Side-chain swaps in a minibinder against a SelT/SelW/SelH family protein

Target, a bacterial SelT/SelW/SelH family protein: MAKLSVRITYCVPCGHQPHAVQLANQLLGDYGMKFNRDMELTLVPVDKGEFDVYVNGERVFSRHEAQRLPTTDEIKQAIEQRLAAVG

Starting binder: SLEALRRELREAEQAANNFLNEEALRNLKVEGGSPESVVKAAFAEPIRMYVEIFGDRDSARKLVEKFKKRFGDSKDPAAREGIREFERAL

All structures and binding effects here are computed predictions, not laboratory measurements.

1. What happens with L28M and A42K, given that binder Leu28, on the strand, rests against target Leu28 and Leu43, while Ala42, in helix 3, grazes target Val21? Result: The variant ranks far worse than the start, which remains the running best. It cannot be placed reliably on the target. Either swap may disturb a nonpolar patch.

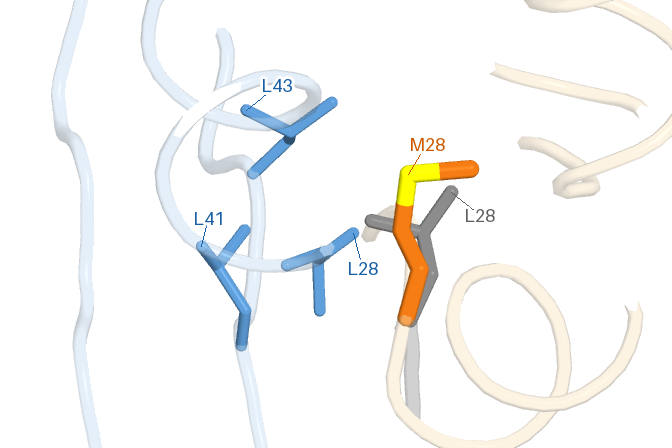
L28M beside target Leu28, Leu41 and Leu43, with the old side chain gray, the new one orange and target residues blue. Throughout, dashed lines are the polar contacts of just the one model drawn; the description keeps to bonds found in a majority of the models.

2. Binder Asn18, in helix 1, hydrogen-bonds to target Asn25, and the binder's loop residue Glu31 forms a salt bridge with target Arg7. How do N18T and E31V fare? Result: The pair is predicted to bind worse. Thr18 hardly reaches Asn25, Val31 keeps a backbone bond to target Leu43 but loses the salt bridge, and the two chains' Leu28 side chains separate. Any of these losses could matter.

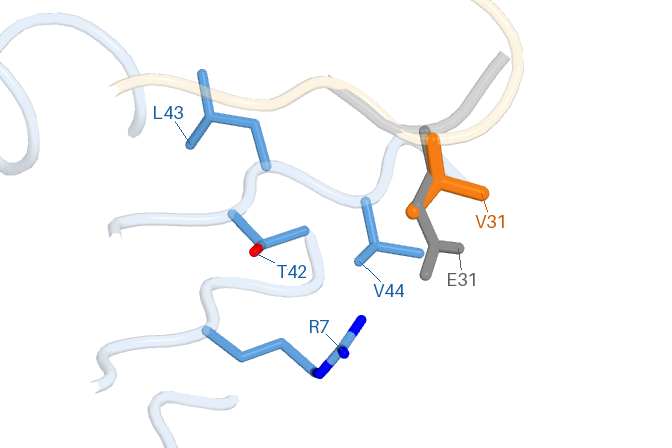
E31V with target Arg7, Leu43 and Val44.

3. What do N27Q and A41S do, where the binder's loop residue Asn27 hydrogen-bonds to the backbone of target Asn36, and Ala41, in helix 3, brushes target Gln17? Result: The rank is about the same, and neither swap is kept. Gln27 bonds to the target backbone at Gly32 and Asn36, and Ser41 bonds to Gln17. The longer amide seems able to do asparagine's job.

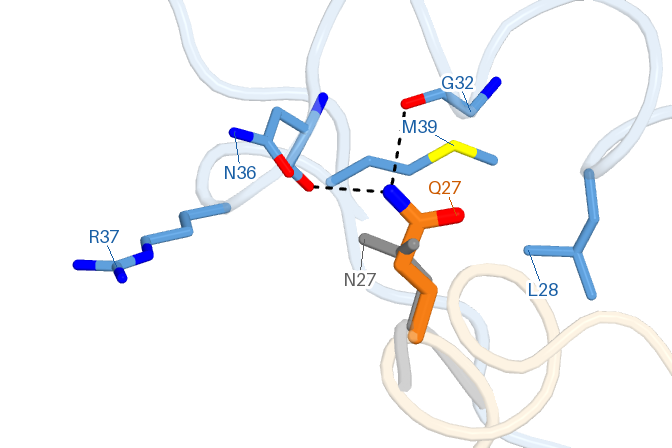
N27Q with target Leu28, Gly32 and Asn36.

4. Binder Arg26, in helix 2, lies near the like-charged target Arg37, and Lys29, on the binder's strand, makes a salt bridge with target Glu40. What follows from R26E and K29Y? Result: Together they are predicted to destabilize the complex. Glu26 finds no lasting partner, despite its reversed charge. Tyr29 still lies against target Glu40 and Thr42 but lacks the salt bridge, so either swap might be responsible.

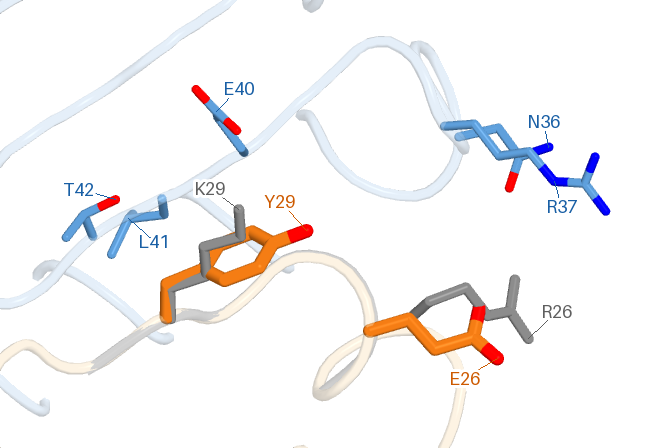
K29Y and R26E with target Arg37, Glu40 and Thr42.

5. How does N27H fare alone, replacing the binder asparagine that touches target Met39 and bonds to the backbone of target Asn36? Result: Predicted binding is essentially unchanged, so Asn27 stays. His27 hydrogen-bonds to the backbone of both residues, suggesting that several polar side chains can serve this loop.

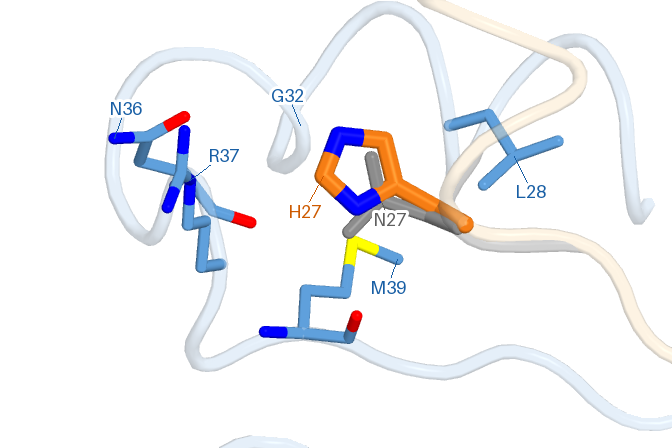
N27H with target Leu28, Asn36 and Met39.

6. What if K29Y, replacing the partner of target Glu40, comes with A15Q, where binder Ala15 in helix 1 sits against target Asn25? Result: This variant ranks about level with the running best and is not kept. Gln15 still touches Asn25, without alanine's backbone hydrogen bond, and Tyr29 again lacks the salt bridge. That bridge may be dispensable, which would implicate R26E in variant 4, unless Gln15 compensates here.

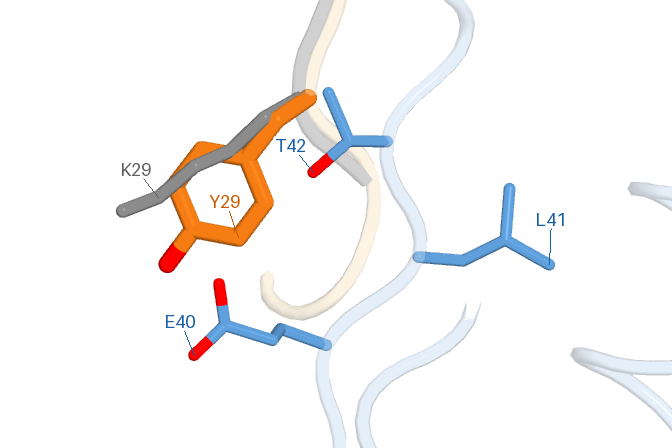
K29Y with target Glu40, Leu41 and Thr42.

7. With binder Ala15 against target Asn25, and binder Leu28 against target Leu28 and Leu43, what do A15E and L28H bring? Result: The variant is predicted to bind far worse. Its placement is too uncertain to assign contacts. A polar ring probably suits the target's leucines poorly, although the new charge at position 15 could also contribute.

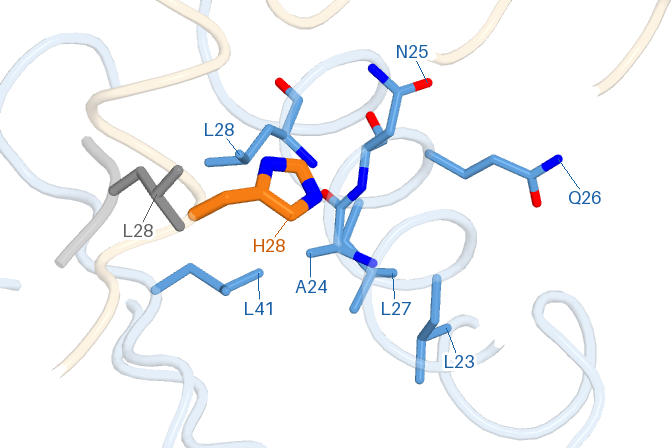
L28H laid onto the earlier design's pose, near target Ala24, Leu28 and Leu41.

8. What does A15Y do alone, putting a large ring where the binder's alanine meets target Asn25? Result: It ranks worse. Tyr15 keeps the Asn25 contact and adds packing and hydrogen bonds with target Gln22 and Gln26, so the contacts do not explain the decline. Its bulk may be awkward here.

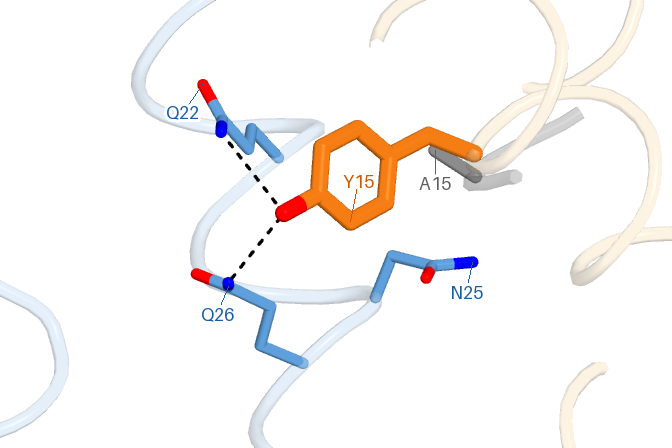
A15Y with target Gln22, Asn25 and Gln26.

9. Binder Phe19, in helix 1, leans on target Val21 and Asn25, while binder Glu31 pairs with target Arg7. What comes of F19T and E31L? Result: Predicted binding is worse, and no dependable arrangement of the complex emerges. Threonine offers less nonpolar surface and leucine cannot form a salt bridge, so both are plausible causes.

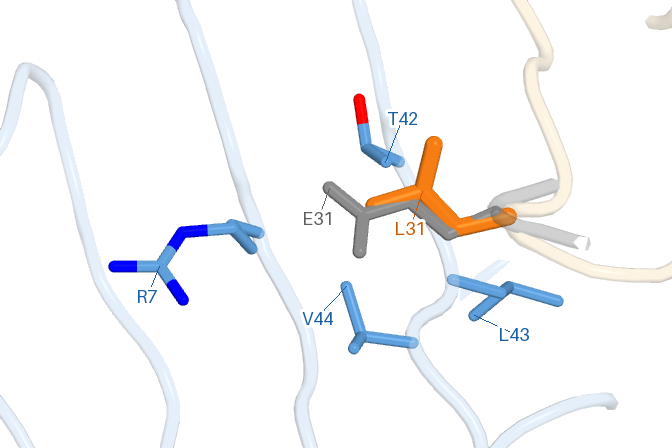
E31L with target Arg7, Thr42 and Val44.

10. Binder Ala24, in helix 2, only just reaches target Leu28. What is the effect of A24M? Result: The variant ranks far better and becomes the running best. Met24 lies across Asn25, Leu28 and Gly29 of the target helix. Its long, flexible side chain likely fills space that alanine leaves empty.

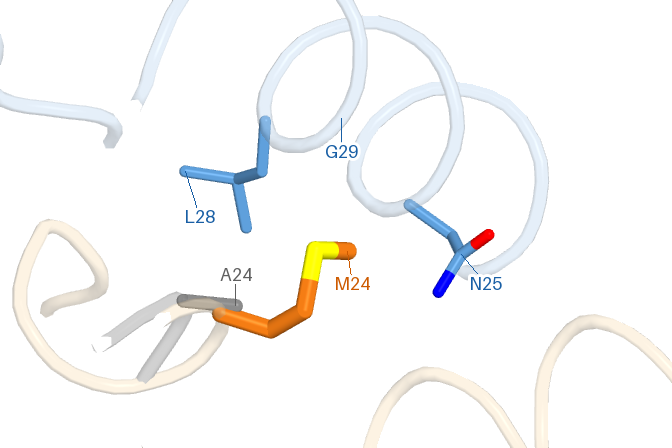
A24M with target Asn25, Leu28 and Gly29.

11. In the running best, binder Ala15 still meets target Asn25, and binder Arg26 now hydrogen-bonds to target Asn36. How do A15D and R26K compare? Result: They are predicted to destabilize the complex and are dropped. Asp15 retains alanine's contacts, but Lys26 has no stable partner, and binder Phe19 shifts from target Leu28 to Val21. The lost bond or a partly buried acid may explain the decline.

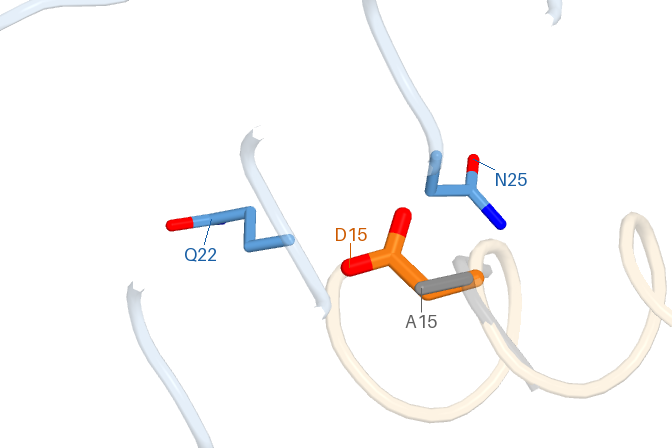
A15D with target Gln22 and Asn25.

12. What about N27I and E45F, when binder Asn27 bonds to the target backbone at Asn36 and Met39, and Glu45, in helix 3, touches target Pro18? Result: This pair ranks far worse. Ile27 makes packing contacts but cannot supply side-chain hydrogen bonds, Phe45 loses touch with the target, and binder Arg26 sits near target Arg37. Since glutamine and histidine are tolerated at 27, lost polarity is a likely contributor.

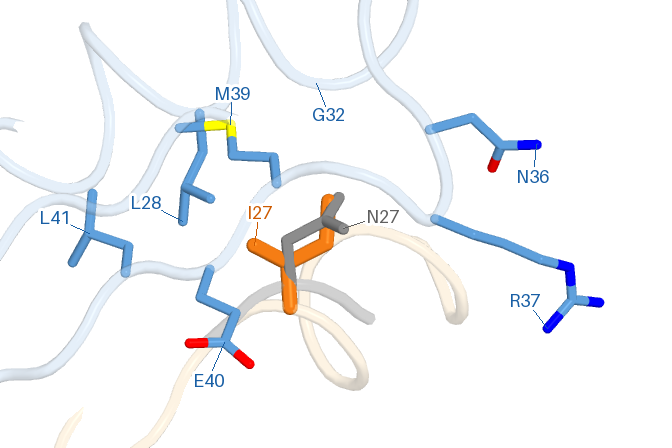
N27I with target Gly32, Asn36 and Met39.

13. Val30, on the binder's strand, lightly touches target Leu43, and binder Ala42 grazes target Val21. Where do V30D and A42F lead? Result: The variant is predicted to bind far worse, with no trustworthy binding geometry. A charge beside leucine could be costly, as could a large ring in alanine's place.

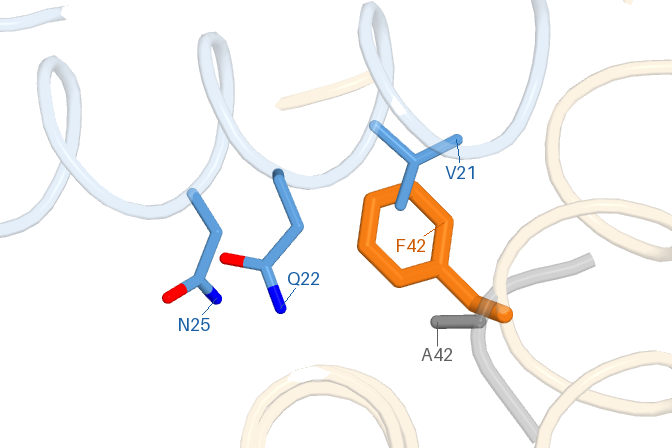
A42F laid onto the earlier design's pose, near target Val21, Gln22 and Asn25.

14. Binder Ala15 adjoins target Asn25, whereas Ser37, in helix 3, has no consistent target contact. What do A15T and S37Y change? Result: They are predicted to stabilize the complex, and both join Met24 in the running best. Thr15 hydrogen-bonds to Asn25, while Tyr37 bonds to target Gln17 and rests against target Pro45. Binder Phe19 and Val30 gain packing with target Val21 and Pro45, respectively. The small hydroxyl group, the ring's longer reach or both may help.

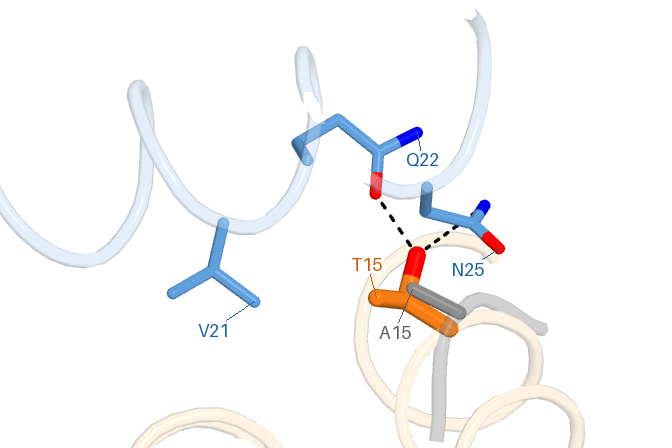
A15T with target Val21, Gln22 and Asn25.

15. In binder helix 3, Ala41 now sits against target Gln17, and Glu45 against target Pro18. How do A41E and E45I perform? Result: The variant ranks far worse and is set aside. Both contacts persist, and Glu41 even bonds to Gln17. The cause may lie elsewhere, as binder Phe19 leaves target Leu28 and binder Arg26 nears the like-charged target Arg37.

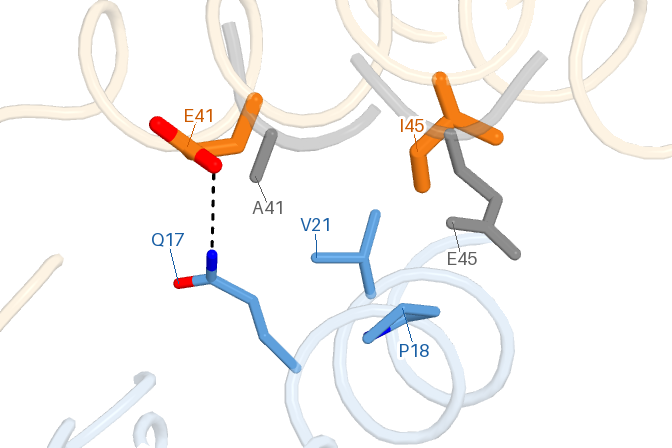
A41E and E45I with target Gln17, Pro18 and Val21.

16. Binder Met24 covers target Asn25 and Leu28, and Phe71, in helix 4, makes no regular contact with the target. What happens with M24R and F71Y? Result: The variant is predicted to bind better and becomes the running best. Arg24 lies along target Leu28 and Gly29 and hydrogen-bonds to both the side chain and backbone of Asn25. Tyr71 stays out of the interface, so arginine's long stem and polar tip offer the likelier explanation, though the swap is not tested alone.

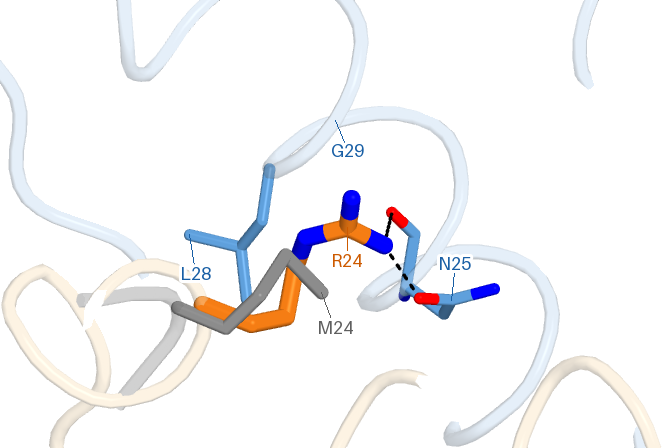
M24R with target Asn25, Leu28 and Gly29.

17. What do F19I and R24N do, given that binder Phe19 spans target Val21, Asn25 and Leu28, and binder Arg24 bonds to that same Asn25? Result: Predicted binding is far worse. Ile19 reaches only target Asn25, and Asn24 only target Leu28. Binder Glu11 loses its hydrogen bond to target Gln22, and binder Thr15 and Asn18 lose theirs to Asn25. The smaller side chains appear to loosen helix 1 from the target.

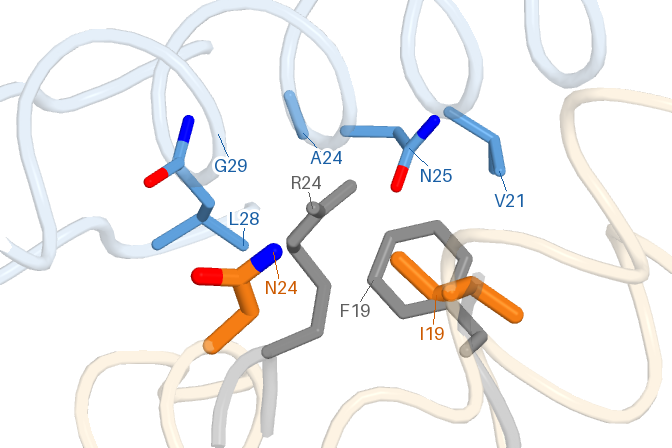
R24N and F19I with target Val21, Asn25 and Leu28.

The overall best is variant 16, which carries A15T, A24R, S37Y and F71Y relative to the start. It ranks far better than the starting binder, and its interface is predicted with confidence.

Final binder: SLEALRRELREAEQTANNFLNEERLRNLKVEGGSPEYVVKAAFAEPIRMYVEIFGDRDSARKLVEKFKKRYGDSKDPAAREGIREFERAL

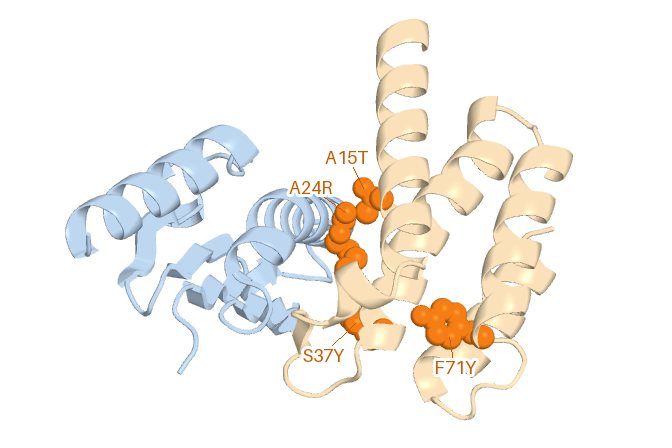
The final complex, with the target pale blue, the binder pale orange and side chains that differ from the start as orange spheres.

The predictions favor a binder that covers the target helix around Asn25 and Leu28. The clearest preference is for a long side chain at binder position 24, methionine or arginine, supported by aromatic Phe19 and small hydrogen-bonding residues at 15 and 18. Binder Tyr37, favored together with Thr15, extends the interface to target Gln17 and Pro45. Where the binder's backbone pairs with target Leu41 and Leu43, the better designs keep a hydrogen-bonding side chain at 27, nonpolar Leu28 and Val30, and Glu31 opposite target Arg7.

Tyrosine at binder position 15 is disfavored on its own. The other cautions come from paired swaps and are less certain: avoid acids at 15, shorter residues at 19 or 24, nonpolar residues at 27, 31 or 45, bulk at 42, and replacing Arg26, Leu28 or Val30. An added hydrogen bond does not by itself mean better predicted binding.